# Mutations in a minibinder against a bacterial HTH arsR-type domain-containing protein

The target was a bacterial HTH arsR-type domain-containing protein.

Target sequence: MQDLIKTMKALSDETRLRILNVLLERECCVCEVMQALDISQSRASRNLGILQDAGFLTAKRDGVWTVYSVDWQAANRYAISLAKLLKGSPISNVVSAQDKKRLKQAKRIGPAAVGK

Starting binder sequence: SIRRELRARLRRLSPEEARYILILIRLRRIQGRINERIEEVEREGGETRRGRRRLRELEEEGEALSPYIVYVYARLLGIPPPREITEAELAAI

The two are predicted to dock like this:
Amino acid sequence: MQDLIKTMKALSDETRLRILNVLLERECCVCEVMQALDISQSRASRNLGILQDAGFLTAKRDGVWTVYSVDWQAANRYAISLAKLLKGSPISNVVSAQDKKRLKQAKRIGPAAVGK
Amino acid sequence: SIRRELRARLRRLSPEEARYILILIRLRRIQGRINERIEEVEREGGETRRGRRRLRELEEEGEALSPYIVYVYARLLGIPPPREITEAELAAI
């Protein structure tokens, strides 16, 4: 029951919902999330951590980059069910259309170079 | 546009699912307004004693939405919500 509440609360925030929607398109590093949502590194990193701790995301190393993706193998079945619900939901497509458009232009660059 | 696409997608859902999606959209709009007020307070002096108190109040207002959002997610997933929310409470949103 507490896992349910924690998982649901992780997606009760607008920024975290937007991050998940972007990662449903493809895996991203922190800097790509920054570019897609037009948010600071600190906001991107913190919210990615909250989503990962709740069971929505997994991370891997790819060279110097930490790359986040939706964790479809997670033990947390509530996180998987919510991610599937949002993937097919009108909310996903309406709220995040601009984020997904910016994601197409996003590149793996350092946070200091974002926005140049 | 966005309203047209939203309407089209809502028609493919059951009436109950569509209702909960619309409630969720309203909840997100309230969150957006709270976030705008937080940003305004931060610009006006979020580090002052008055500013810090106002930020805490706004954060508490935002946290008050969490039980409703959790309820809607549970209903959309078809699982028992951890807390029941009455129809009157939902209608007040």
């Amino acid at each position: 029951m507490q896992d349910l509440i924690k998982t649901m609360k992780a997606l009760s925030d607008e920024t975290r919902l937007r991050i998940l929607n972007v990662l449903l398109e493809r895996e991203c590093c922190v800097c790509e999330v920054m570019q897609a949502l037009d948010i600071s590194q600190s906001r991107a990193s913190r919210n990615l951590g909250i989503l990962q701790d709740a069971g929505f995301l997994t991370a891997k190393r790819d060279g110097v980059w930490t790359v986040y993706s939706v964790d479809w193998q997670a033990a947390n079945r509530y996180a998987i069910s919510l991610a599937k619900l949002l993937k097919g939901s009108p909310i996903s497509n309406v709220v995040s259309a601009q984020d997904k458009k910016r994601l197409k232009q996003a590149k793996r660059i350092g946070p200091a170079a974002v926005g140049k | 546009s966005i309203r047209r696409e939203l309407r089209a997608r809502l028609r493919r859902l059951s009436p109950e699912e569509a209702r909960y999606i619309l409630i969720l959209i309203r909840l997100r709009r309230i969150q957006g307004r709270i976030n705008e007020r937080i940003e305004e307070v931060e610009r006006e002096g979020g580090e002052t004693r008055r500013g810090r108190r106002r930020l805490r109040e706004l954060e508490e207002e935002g946290e008050a939405l969490s039980p409703y959002i959790v309820y809607v997610y549970a209903r959309l997933l078809g699982i028992p919500p951890p807390r029941e929310i009455t129809e009157a409470e939902l209608a007040a949103i």

All structures and binding effects described here were computed, and would need to be confirmed by experiment.

## I21S

Binder I21, in helix 2, lay at the fringe of target S89 and I91. Serine left the ranking essentially unchanged and was not kept. It still grazed target I91, suggesting that the larger hydrophobic side chain had contributed little.

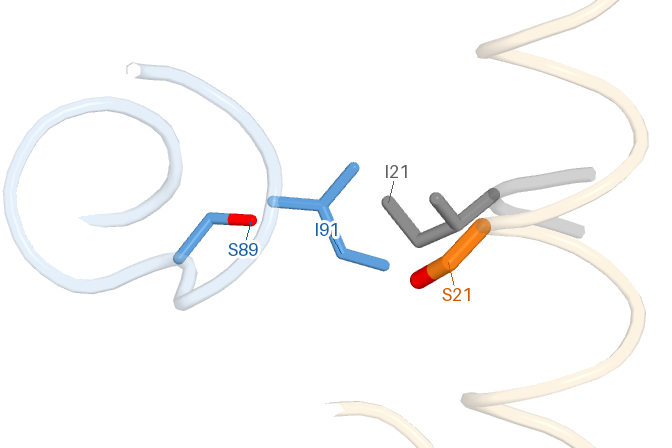
I21S near target S89 and I91, with the old side chain in gray, the new one in orange and target residues in blue. Each close-up shows one of several predicted models, with close polar atoms joined by dashes; the discussion ignores those that don't recur across predictions.

## Y73S

In binder helix 3, Y73 rested against target M8, L11 and L82 and hydrogen-bonded to the L11 backbone. The mutation was computed to be unfavorable and was dropped. Serine could not be placed reliably, but was probably too short to replace either the ring's hydrophobic packing or the hydrogen bond.

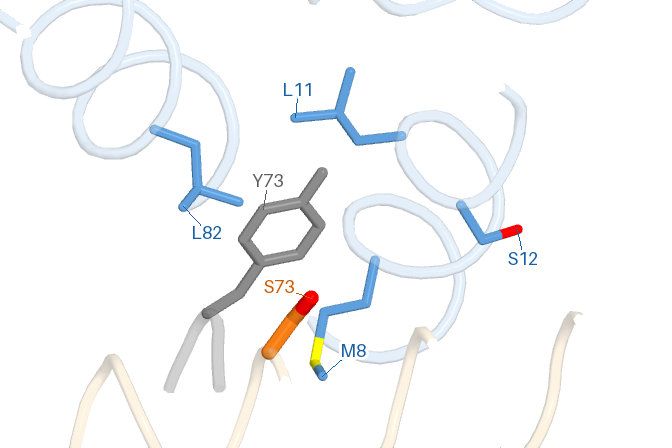
Y73S with target M8, L11, S12 and L82.

## E5L

Binder E5, in helix 1, only brushed target N93. The mutant ranked level with the parent sequence, which was retained. Leucine made no lasting target contact, consistent with a peripheral position.

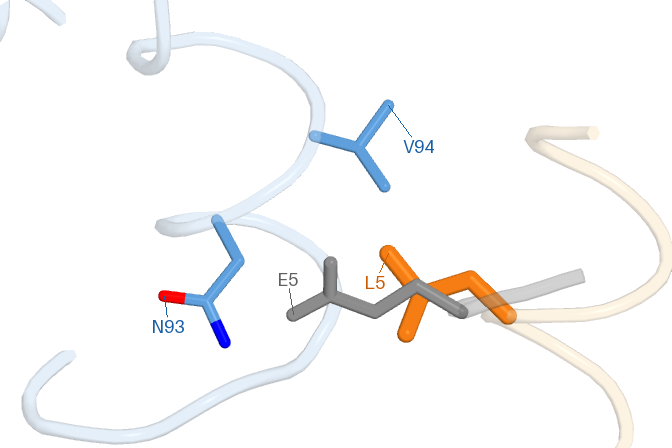
E5L near target N93 and V94.

## I69V

Binder I69, in helix 3, sat against target S12. Shortening it to valine was computed to be neutral, so isoleucine stayed. Valine still reached S12, and the missing methyl group appeared dispensable.

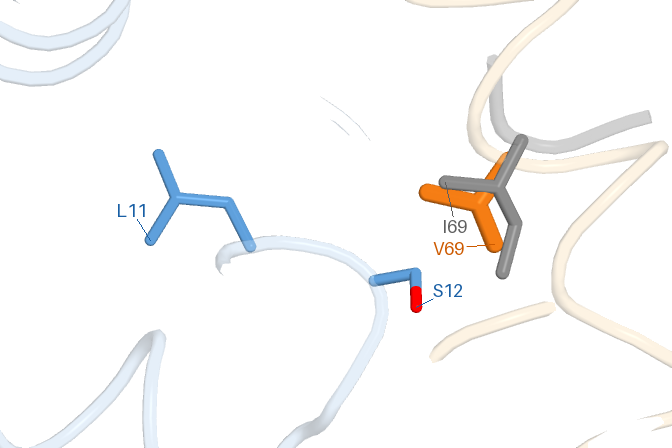
I69V beside target L11 and S12.

## E36R+I69F

Binder E36, in helix 2, had no stable target partner, while I69 touched target S12. This double mutant ranked far better and became the parent sequence.

F69 remained against target S12, R36 lightly approached target E14, and binder Q31 gained contact with target D13 and a hydrogen bond to the E14 backbone. A broader packing surface and a positive charge near E14 may both have helped, but this mutant could not separate them.

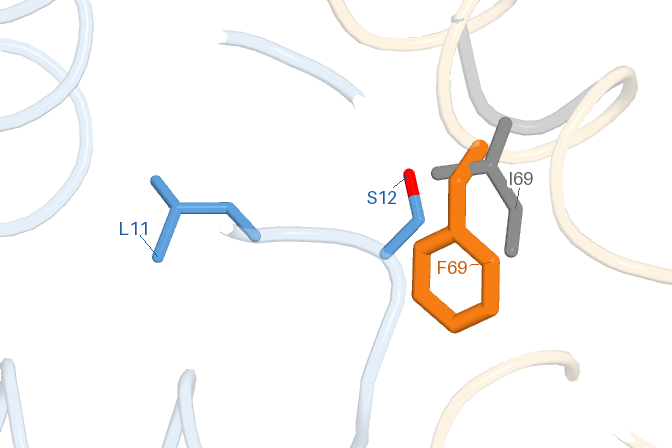
I69F beside target L11 and S12.

## F69Y+V70E

In binder helix 3, F69 contacted target S12 and V70 contacted target M8. Together, the mutations made little difference to the ranking and were not adopted. Both contacts persisted, and E70 added a salt bridge to target K9, while binder Q31 lost its hydrogen bond to the target S12 backbone. Gains and losses may have cancelled.

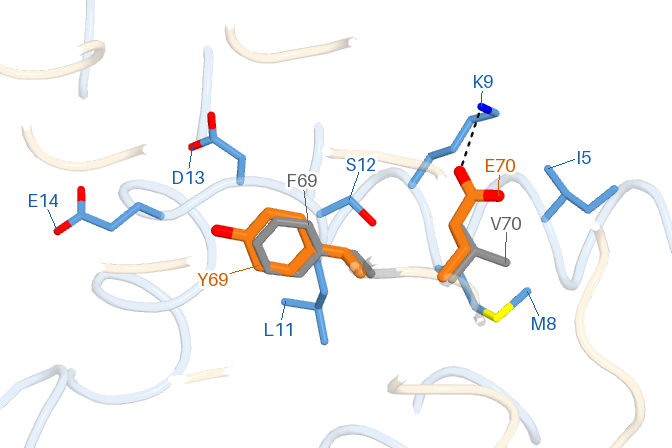
F69Y+V70E with nearby target residues, including M8, K9 and S12.

## P82M

Binder P82, in the loop after helix 3, leaned on target I5. Methionine ranked about the same and was not kept. It met the same residue, suggesting that either nonpolar side chain could serve.

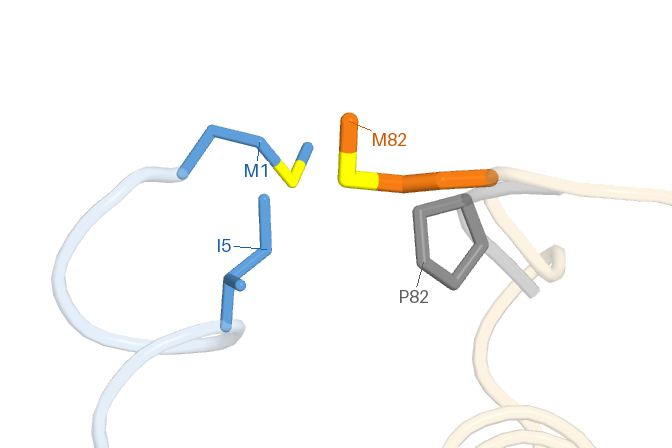
P82M near target M1 and I5.

## F69I

This mutation returned binder F69, which lay against target S12, to isoleucine while leaving R36 in place. The mutant ranked worse, so F69 was retained. Isoleucine still touched S12, but binder Q31 lost contact with target D13 amid other shifts. The comparison showed that phenylalanine contributed in its own right, perhaps because a flat ring covered this surface better than a branched side chain.

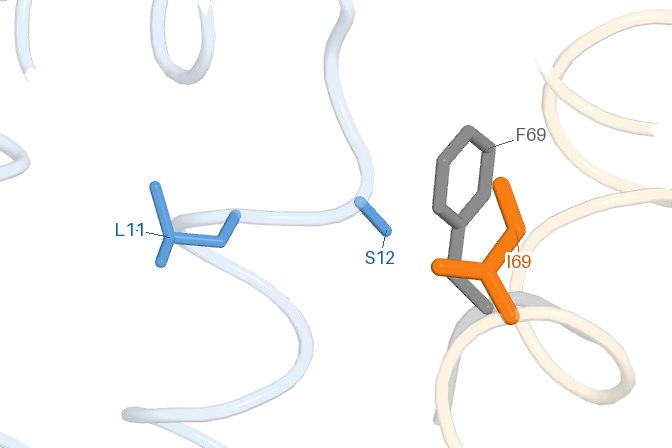
F69I beside target L11 and S12.

## I2P

In the parent sequence, binder I2, at the start of helix 1, had no persistent target contact. Proline was computed to be favorable and was carried forward. It also had no steady partner, so contacts did not explain the gain. Proline often suits the first turn of a helix, which may have played a part.

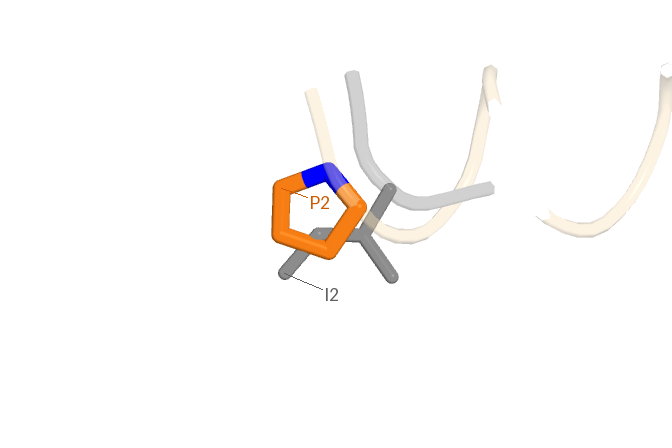
I2P, with no target residue close enough to be drawn.

## Q31S

Binder Q31, in helix 2, touched target D13 and hydrogen-bonded to the backbone of target S12 and E14. With serine here, the design ranked far better and became the parent sequence.

S31 kept the bond to the target E14 backbone and nestled against that residue. Binder N35 gained a hydrogen bond to target D13, and binder E42 reached target R43. The shorter polar side chain plausibly let helix 2 settle closer to the target.

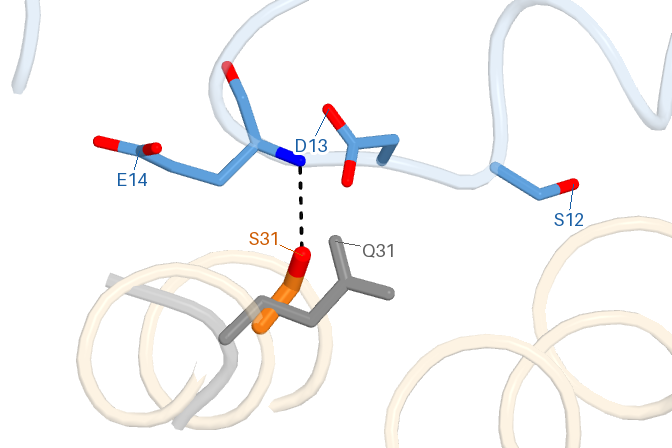
Q31S with target S12, D13 and E14.

## N35H+L77G

Binder N35, in helix 2, hydrogen-bonded to target D13, E14 and T15, while L77, in helix 3, packed against target S81, L82 and L85. The pair was computed to be strongly unfavorable and was discarded.

H35 formed hydrogen bonds to target D13 and R43, whereas G77 held no steady contact. Glycine removed hydrophobic packing and may have destabilized the helix, although neither mutation was tested alone.

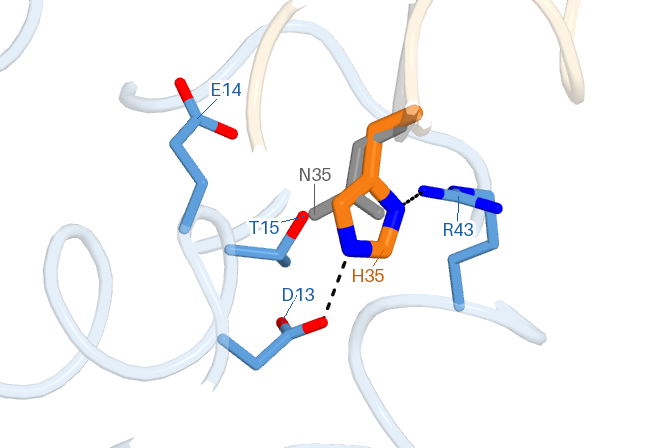
N35H with target D13, E14, T15 and R43.

## I25F

Binder I25, in helix 2, abutted target I91. Phenylalanine ranked on a par with it and was not adopted. The ring reached both I91 and V95 of the target, but isoleucine apparently covered this hydrophobic patch well enough.

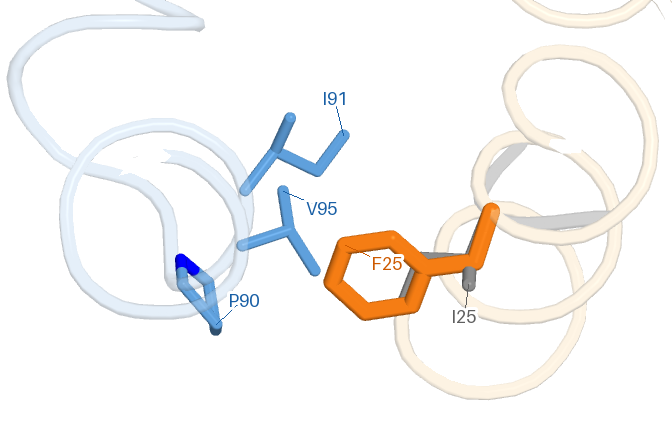
I25F near target P90, I91 and V95.

## N35S

Binder N35, with its hydrogen bonds to target D13, E14 and T15, was next mutated alone. The computed effect was neutral, and asparagine stayed. Serine bonded only to target T15, while binder R28 gained a salt bridge with target E14. Either this compensated, or the fuller network was not essential.

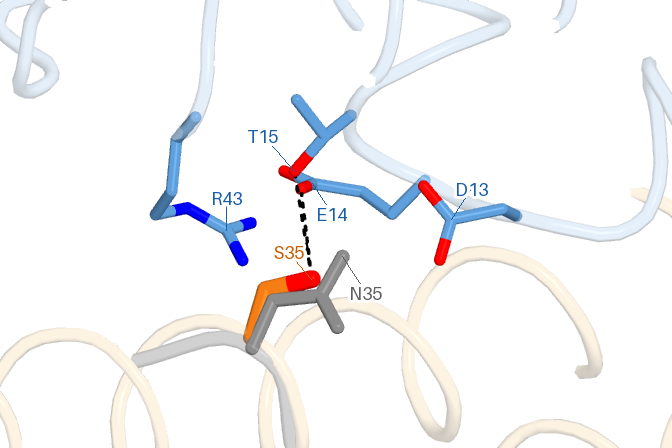
N35S with target D13, E14, T15 and R43.

## G32K

Binder G32, in helix 2, scarcely reached target E14. The ranking hardly moved with lysine, and the parent sequence was retained. K32 lay against E14, which lost its hydrogen bond with binder N35 and its salt bridge with binder R36. Lysine therefore seemed to trade one interaction for others.

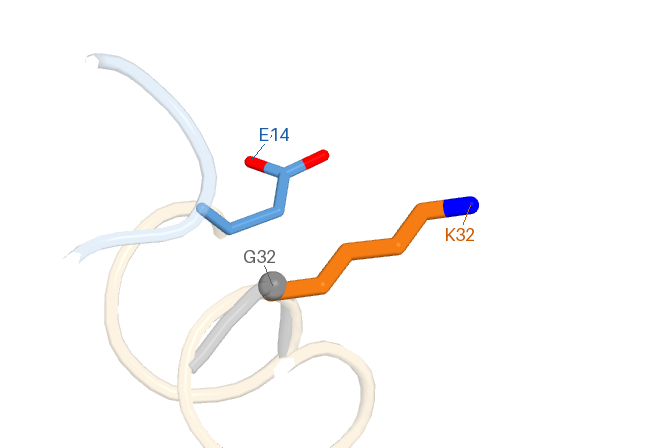
G32K beside target E14.

## S66Q+L77F

In binder helix 3, S66 skirted target K9 and S12, and L77 contacted target S81, L82 and L85. The mutant ranked much like the parent sequence and was set aside. Q66 met K9 and S12 more fully, while F77 exchanged target L85 for M8. Another large hydrophobic residue thus appeared acceptable at position 77, at least alongside Q66.

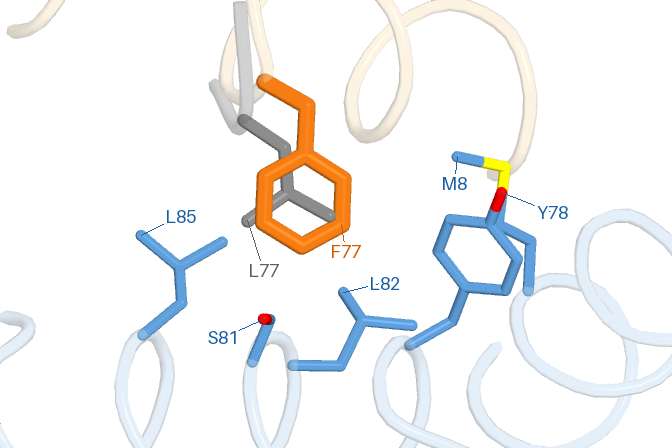
L77F with target M8, Y78, S81, L82 and L85.

## R28L

Binder R28, in helix 2, lay along target E14, L17, I91 and V95, close to the like charge of target R18. Leucine was computed to be neutral and was not kept. It preserved the packing without the charge, suggesting that arginine served mainly through its nonpolar stem.

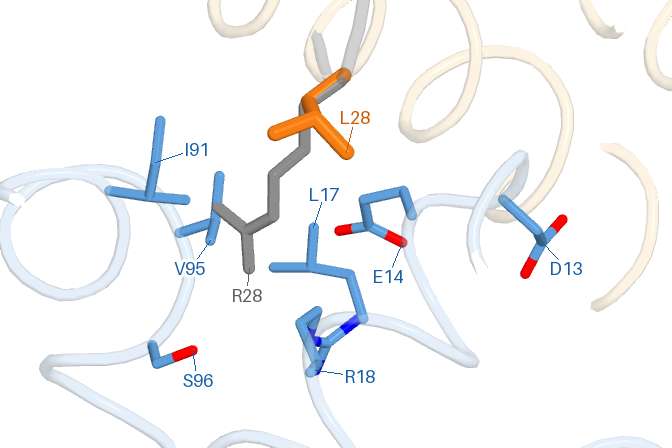
R28L with nearby target residues, including E14, L17, R18, I91 and V95.

## I2P+Q31S+E36R+I69F

The best design carried these four mutations. It ranked far better than the starting sequence, and its interface was predicted with confidence.

Final binder sequence: SPRRELRARLRRLSPEEARYILILIRLRRISGRINRRIEEVEREGGETRRGRRRLRELEEEGEALSPYFVYVYARLLGIPPPREITEAELAAI

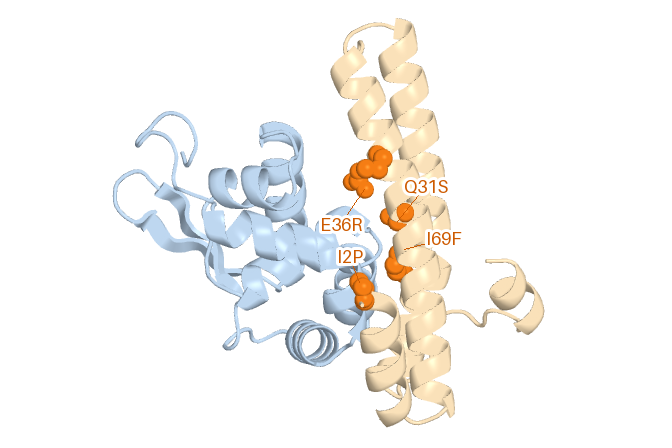
The final complex, with the target in pale blue, the binder in pale orange and side chains that differ from the start as orange spheres.

The predictions favored large hydrophobic side chains on binder helix 3: an aromatic ring at position 69 against target S12, tyrosine at 73 against target M8, L11 and L82, and probably leucine or phenylalanine at 77. On helix 2, they favored a small polar residue at 31 that bonded to the target E14 backbone. Asparagine or serine served at 35, and nonpolar bulk at 25 and 28 covered the patch around target I91. Binder R36 formed a salt bridge with target E14 in the final model, although its own contribution was not isolated. Away from the interface, proline was preferred at position 2.

The changes to avoid were serine at 73, isoleucine in place of the ring at 69, the longer glutamine at 31, and N35H combined with L77G. Additional contacts from larger residues at binder positions 25 and 32 brought no predicted advantage.